The starting design is a 74-residue minibinder that lays its first and third helices against a helical stretch of its target, a sporulation domain-containing protein from Thauera phenylacetica. All structures and outcomes here come from computational prediction, not measurement.

Target: MQAPPPAVPAQQAPAPVVEASLQPAPAAPPAPPRNERIYLQVGSFENPSEADNLKARLALSGIQASAQRAQLPDGRVVHRVRVGPFAKPEDMNPMRARLSDAGFNASVSRNQ

Starting design: ESEELKQLKIFYNGLNKIDSEDAKKFLKELKSLMKELKKTGKPSKEFLKNFKKLKKKIKKLFEKDEKKKKKKKQ

Predicted structure:
Amino acid sequence: MQAPPPAVPAQQAPAPVVEASLQPAPAAPPAPPRNERIYLQVGSFENPSEADNLKARLALSGIQASAQRAQLPDGRVVHRVRVGPFAKPEDMNPMRARLSDAGFNASVSRNQ
Amino acid sequence: ESEELKQLKIFYNGLNKIDSEDAKKFLKELKSLMKELKKTGKPSKEFLKNFKKLKKKIKKLFEKDEKKKKKKKQ
């Protein structure tokens, strides 16, 4: 069964993005995440020089990004290039458009 | 450190992975701008003009480097 809506699918529900959380709604509204900060992740690299290069490319477009080091459960280290934080999706949308206009694709990422 | 010096370091580090004569030339120019900024402590009008020009050259280099990597992967 394709979820409604049929024309612009991708499993979207009428509520905010909840496909990662399939729990039924409680009687009270769901609590917001502990950290409401949202990031736009532009890339993830094991080689830190690649992350530095992406930061430089973003800076050429006037976009300030950070490289955040993270260790995966298997012990590998990655360097995530992110723009933000943003408190709300409305604050993020102008930057997402700027990134797209500059030729970058970004994924929405939460906290860390 | 000034905000301009932070930007110069970002571009310097971003050119590290590029193995080309143009990248070496731009690294030297970035070093020269860093020395000038440290000496004066403030970005002059000429510094800002030169930095803007250098940013454009670096942008072109990044575009060439992307094409070079595509050919190498073939």
């Amino acid at each position: 069964m394709q979820a409604p809506p049929p024309a612009v699918p991708a499993q979207q529900a009428p509520a905010p993005v909840v496909e990662a959380s399939l729990q039924p709604a409680p009687a009270a509204p769901p609590a917001p995440p502990r950290n409401e900060r949202i990031y736009l992740q532009v890339g993830s690299f094991e080689n830190p020089s690649e992350a530095d290069n992406l930061k430089a490319r973003l800076a050429l477009s006037g976009i300030q990004a950070s490289a955040q080091r993270a260790q995966l459960p298997d012990g590998r280290v990655v360097h995530r290039v992110r723009v933000g934080p943003f408190a709300k999706p409305e604050d993020m949308n102008p930057m997402r458009a700027r990134l797209s206009d500059a030729g970058f694709n970004a994924s929405v990422s939460r906290n860390q | 450190e000034s905000e301009e010096l932070k930007q110069l370091k970002i571009f310097y580090n971003g050119l590290n992975k590029i193995d080309s004569e143009d990248a070496k030339k731009f690294l030297k120019e970035l070093k020269s701008l860093m020395k000038e900024l440290k000496k004066t402590g403030k970005p002059s009008k000429e510094f800002l003009k030169n930095f803007k020009k250098l940013k454009k050259k670096i942008k072109k280099l990044f575009e060439k480097d992307e094409k070079k990597k595509k050919k190498k992967k073939q």

On binder helix 1, Ile10 rests on target Lys55 and Ala56, and Phe11 covers target Ala56, Ala59 and Leu60. Binder Asn13 touches target Asp52, the Gly14 backbone hydrogen-bonds to target Asn53, and Lys17 pairs with target Glu50.

On helix 3, Lys55, Lys59 and Phe62 meet target Leu60, while Glu66 and Lys69 form salt bridges with target Arg57 and Glu50, respectively. Each trial mutates the best design so far, called the reference.

## Trial 1

For I10M+F11L+K55H, we'd expect binding to be far weaker than the reference's. No reliable pose emerges. All three binder positions previously lay against the target's Lys55-to-Leu60 stretch, so reshaping them together may spoil the fit.

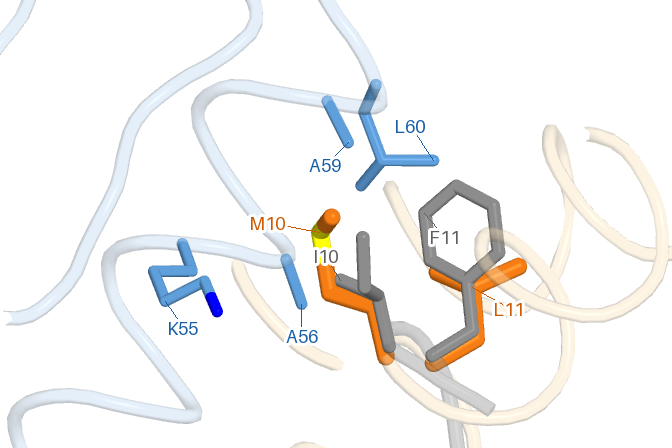
I10M+F11L laid onto the earlier pose near target Lys55, Ala56, Ala59 and Leu60, with old side chains gray, new ones orange and target residues blue. The close-ups each come from a single predicted structure, whose polar contacts are dashed; the text goes by what most predictions agree on, which may be fewer bonds.

## Trial 2

I10N+E63A+E66Q brings a large predicted loss in complex formation. The binder finds no convincing placement. Its Glu63 had no stable contact, but Asn10 replaces a nonpolar packing residue, and neutral Gln66 cannot form a salt bridge with target Arg57. Either could matter.

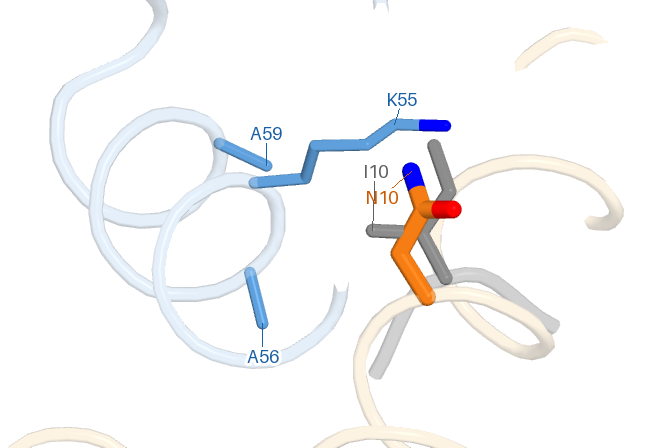
I10N laid onto the earlier pose near target Lys55, Ala56 and Ala59.

## Trial 3

Variant K17E+I18Q+E66D has lower predicted affinity than the reference. Binder Lys17 lay against target Ser49, Glu50 and Asn53, whereas Glu17 only grazes Ser49 and may be repelled by Glu50. Binder loop residue 18 stays peripheral, and the shorter Asp66 keeps the salt bridge to target Arg57 but loses the packing against it.

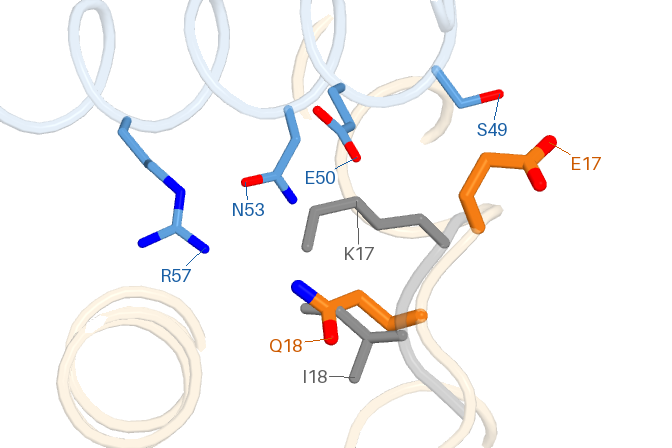
K17E+I18Q with target Ser49, Glu50, Asn53 and Arg57.

## Trial 4

For K17N+D65Q+K73L, we'd expect stronger binding than the reference's. Binder Asn17 gives up the salt bridge to target Glu50 but packs against target Ser49 and hydrogen-bonds to it. Neither Gln65 nor Leu73 holds a target contact, so the short, neutral amide is a plausible but unproven source of the gain. This variant becomes the reference.

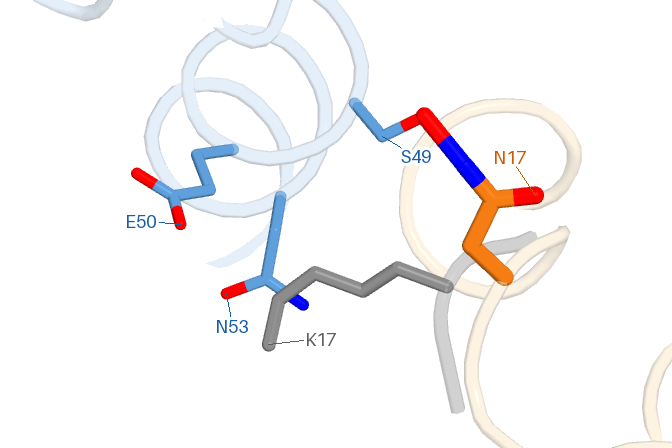
K17N with target Ser49, Glu50 and Asn53.

## Trial 5

The predicted consequence of I10R+G14T+E66V is a large loss, with no dependable pose. Binder Arg10 would bring positive charge near target Lys55, Thr14 adds bulk where the backbone approached target Asn53, and Val66 cannot pair with target Arg57.

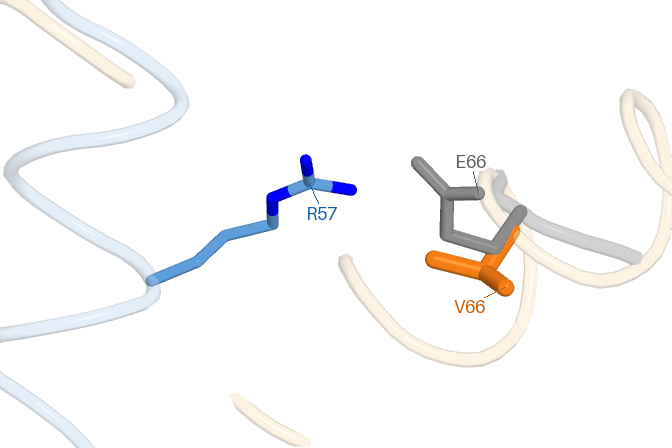
E66V laid onto the earlier pose beside target Arg57.

## Trial 6

Predicted affinity is far lower for F11A+K59T+E66D, and its placement is uncertain. Binder Lys59 only brushed target Leu60, and Asp66 appeared in a milder loss in trial 3. Suspicion therefore falls on Ala11, probably too small to cover target Ala56, Ala59 and Leu60.

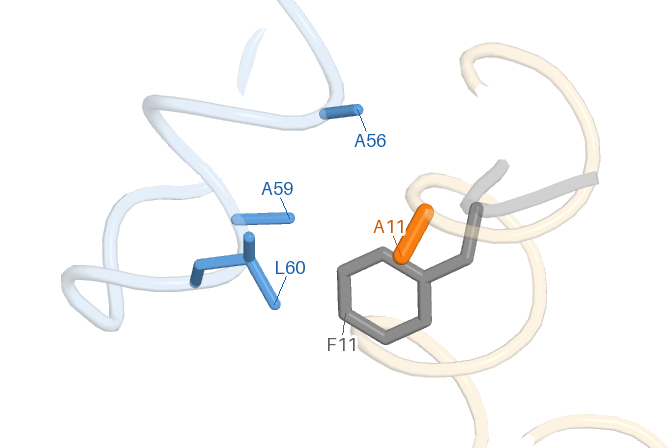
F11A with target Ala56, Ala59 and Leu60.

## Trial 7

We'd expect F11L+G14A+E66Y to bind far more weakly than the reference. Again no pose is trustworthy. On the binder, Leu11 reshapes a nonpolar contact, Ala14 may crowd target Asn53, and Tyr66 removes the charge facing target Arg57. Their effects cannot be separated.

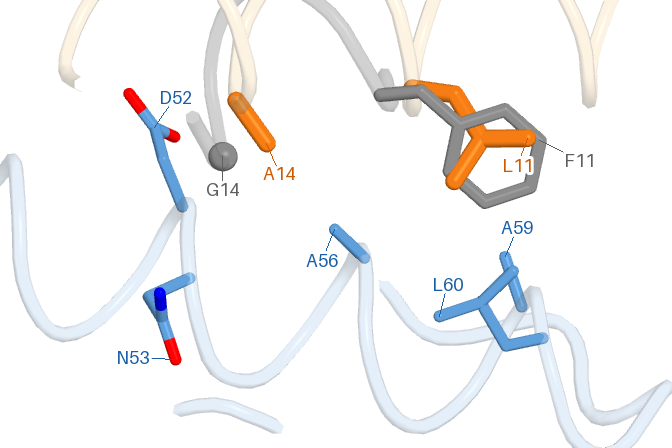
F11L+G14A with target Asp52, Asn53, Ala56, Ala59 and Leu60.

## Trial 8

For K55A+K59E+F62V, the prediction is a large loss in complex formation, without a settled pose. Binder Phe62 spanned target Ala56, Arg57 and Leu60, a reach valine probably lacks. Binder Ala55 also drops the lysine's hydrocarbon stem, which lay on target Leu60, and Glu59 reverses a nearby charge.

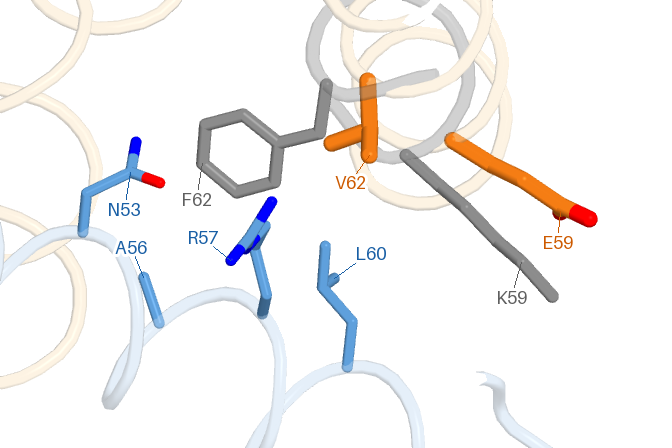
F62V+K59E laid onto the earlier pose near target Asn53, Ala56, Arg57 and Leu60.

## Trial 9

Variant G14S+N17E+F62L has far lower predicted affinity. It too lacks a credible pose. Binder Ser14 adds a side chain at a close approach, Glu17 replaces the amide that bonded to target Ser49, and Leu62 removes the broad aromatic face from the central patch.

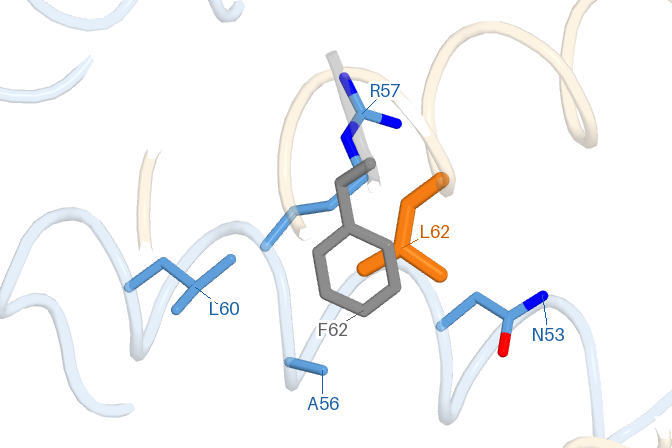
F62L with target Asn53, Ala56, Arg57 and Leu60.

## Trial 10

For I10D+F11I, we'd expect binding to be stronger than the reference's. Binder Asp10 trades packing for a salt bridge with target Lys55, while Ile11 keeps target Ala59 and Leu60 but releases Ala56.

Contacts shift toward the start of helix 1. Binder Lys6 now meets target Gln64, and Gln7 packs against target Ala59 and hydrogen-bonds to its backbone. Meanwhile, binder Asn13 loses its packing on target Asp52, and Gly14 its bond to target Asn53. The two mutations may together seat the helix more favorably, and both enter the reference.

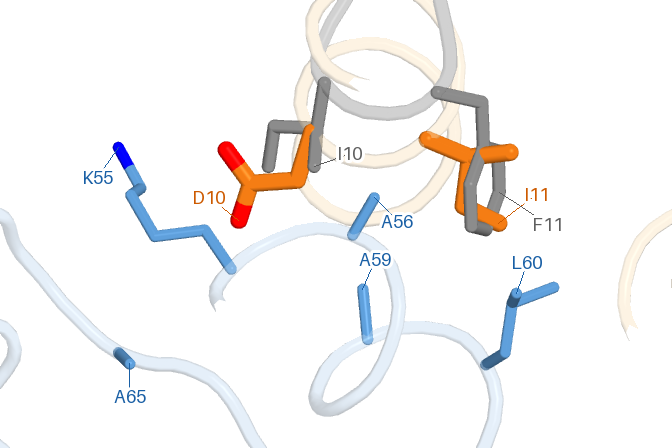
I10D+F11I with target Lys55, Ala56, Ala59, Leu60 and Ala65.

## Trial 11

E3K+L61V+E63D yields a predicted gain in complex formation. None of these binder positions steadily touches the target before or after, and a hydrogen bond from binder Asn17 to target Asp52 disappears. The contacts do not explain the gain, but all three mutations carry forward.

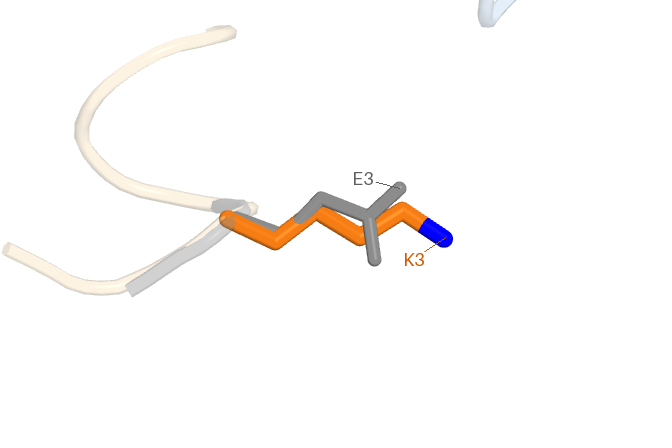
E3K, with no target residue close enough to be drawn.

## Trial 12

Predicted affinity for K6F+F62S+E66D is far below the reference's. Binder Phe6 still meets target Gln64. Ser62, however, exchanges packing across target Asn53, Ala56, Arg57 and Leu60 for a hydrogen bond to Arg57, probably a poor trade. Binder Asp66 retains only its salt bridge, Gln7 loses its bond to target Ala59, and Lys69 its bridge to target Glu50.

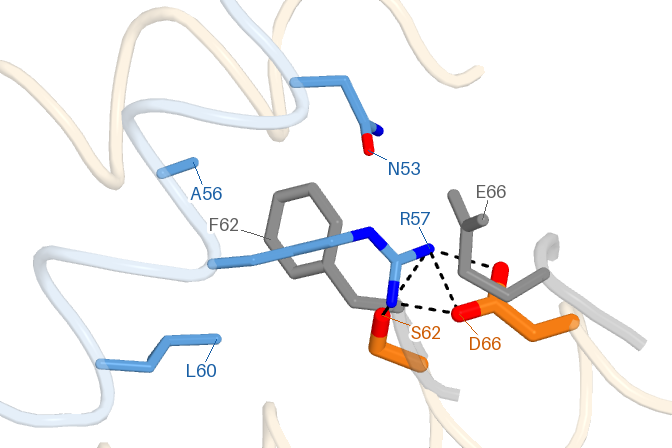
F62S+E66D with target Asn53, Ala56, Arg57 and Leu60.

## Trial 13

For F62L+E66Y, we'd expect far weaker binding. Binder Leu62 reaches target Ala56 and Arg57 but misses Asn53 and Leu60, and Tyr66 lies against Arg57 without a complementary charge. Binder Lys69 also loses its bridge to target Glu50. The returning bond from binder Asn17 to target Asp52 apparently cannot compensate.

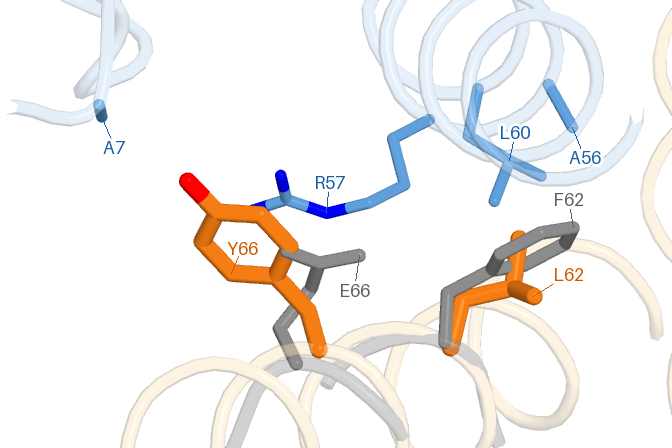
F62L+E66Y near target Ala56, Arg57 and Leu60, with the old binder laid onto the new pose.

## Trial 14

With I58V+E66W, complex formation suffers a large predicted loss. Binder Val58 preserves the contact with target Leu60, whereas Trp66 makes no lasting target contact. Losing both the packing and the salt bridge with target Arg57 is the likelier cause.

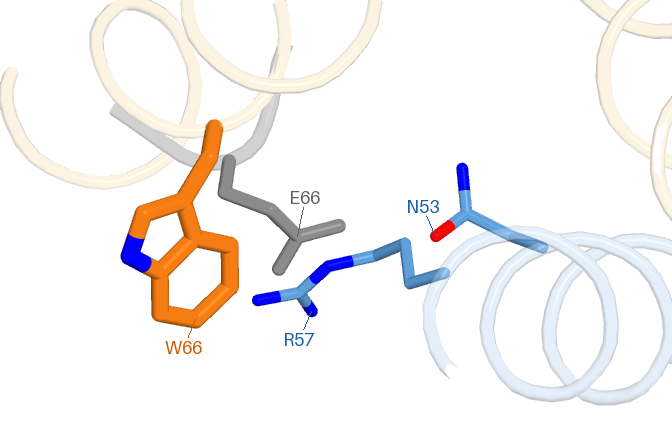
E66W with target Asn53 and Arg57.

## Trial 15

Variant I11Q+F62N+E66H has far lower predicted affinity and no reliable pose. Two binder side chains that covered target Leu60 become polar amides, which are costly to bury without hydrogen-bond partners. His66 also removes the negative charge facing target Arg57.

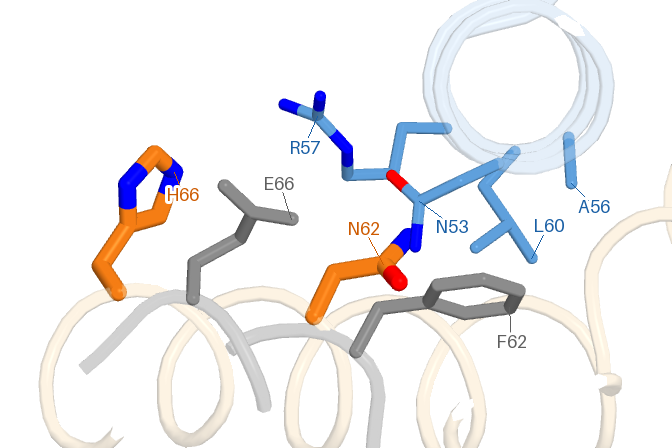
F62N+E66H laid onto the earlier pose near target Asn53, Ala56, Arg57 and Leu60.

## Trial 16

We'd expect N13Q+E66D+K69L to bind far more weakly than the reference. Binder Gln13 remains marginal, and Asp66 again bridges to target Arg57 without packing. Binder Leu69 forfeits the salt bridge to target Glu50, and Gln7 loses its hold on target Ala59. Contacts thus thin at both ends of the interface, which may explain the drop.

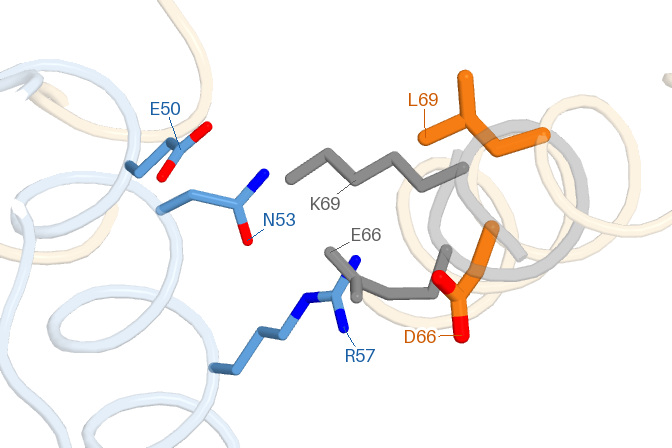
E66D+K69L with target Glu50, Asn53 and Arg57.

## Trial 17

The predicted consequence of D10L+I58S is a loss. Binder Leu10 packs against target Lys55, Ala59 and Gln64 but surrenders the salt bridge, and Ser58 hardly reaches target Leu60. Binder Ile11 releases target Ala59, and Phe62 releases target Asn53. New contacts from binder Asn17 to target Asp52 and binder Lys59 to target Leu60 seem insufficient to offset this.

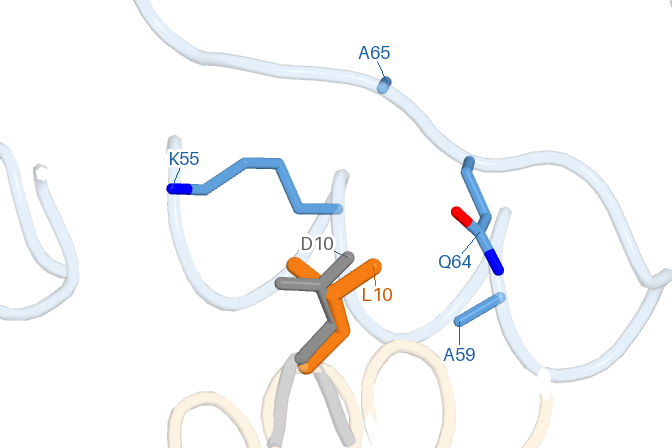
D10L near target Lys55, Ala59, Gln64 and Ala65, with the old binder laid onto the new pose.

## What the target wants

The best design comes from trial 11 and carries E3K+I10D+F11I+K17N+L61V+E63D+D65Q+K73L. It is predicted to bind far better than the start, with a confidently modelled interface.

Final design: ESKELKQLKDIYNGLNNIDSEDAKKFLKELKSLMKELKKTGKPSKEFLKNFKKLKKKIKKVFDKQEKKKKKKLQ

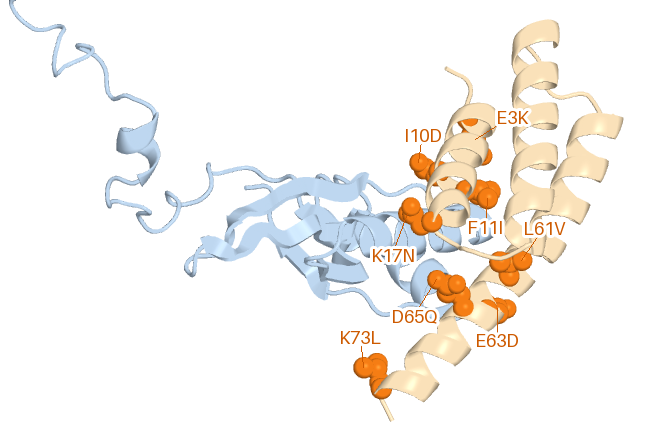
The final complex, with the target pale blue, the binder pale orange and side chains that differ from the start as orange spheres.

The predictions favor nonpolar cover over target Ala56, Ala59 and Leu60. Binder Phe62 supplies a broad aromatic face, supported by Ile11, Ile58 and the stem of Lys55. Around this center, they favor matched charges: binder Asp10 for target Lys55, Glu66 for target Arg57, and Lys69 for target Glu50. Glutamate's length appears useful at 66, since aspartate keeps the bridge but not the packing. At the edges, they favor a neutral amide at binder position 17 beside target Ser49, with binder Gln7 on target Ala59 and Lys6 on target Gln64.

The predictions argue against smaller side chains at binder position 62, alanine or a polar residue at 11, an acid at 17, and replacing Gly14 or Glu66. Because mutations always came in groups, these preferences are inferences, best supported at 62 and 66, where every variant with a replacement fared worse.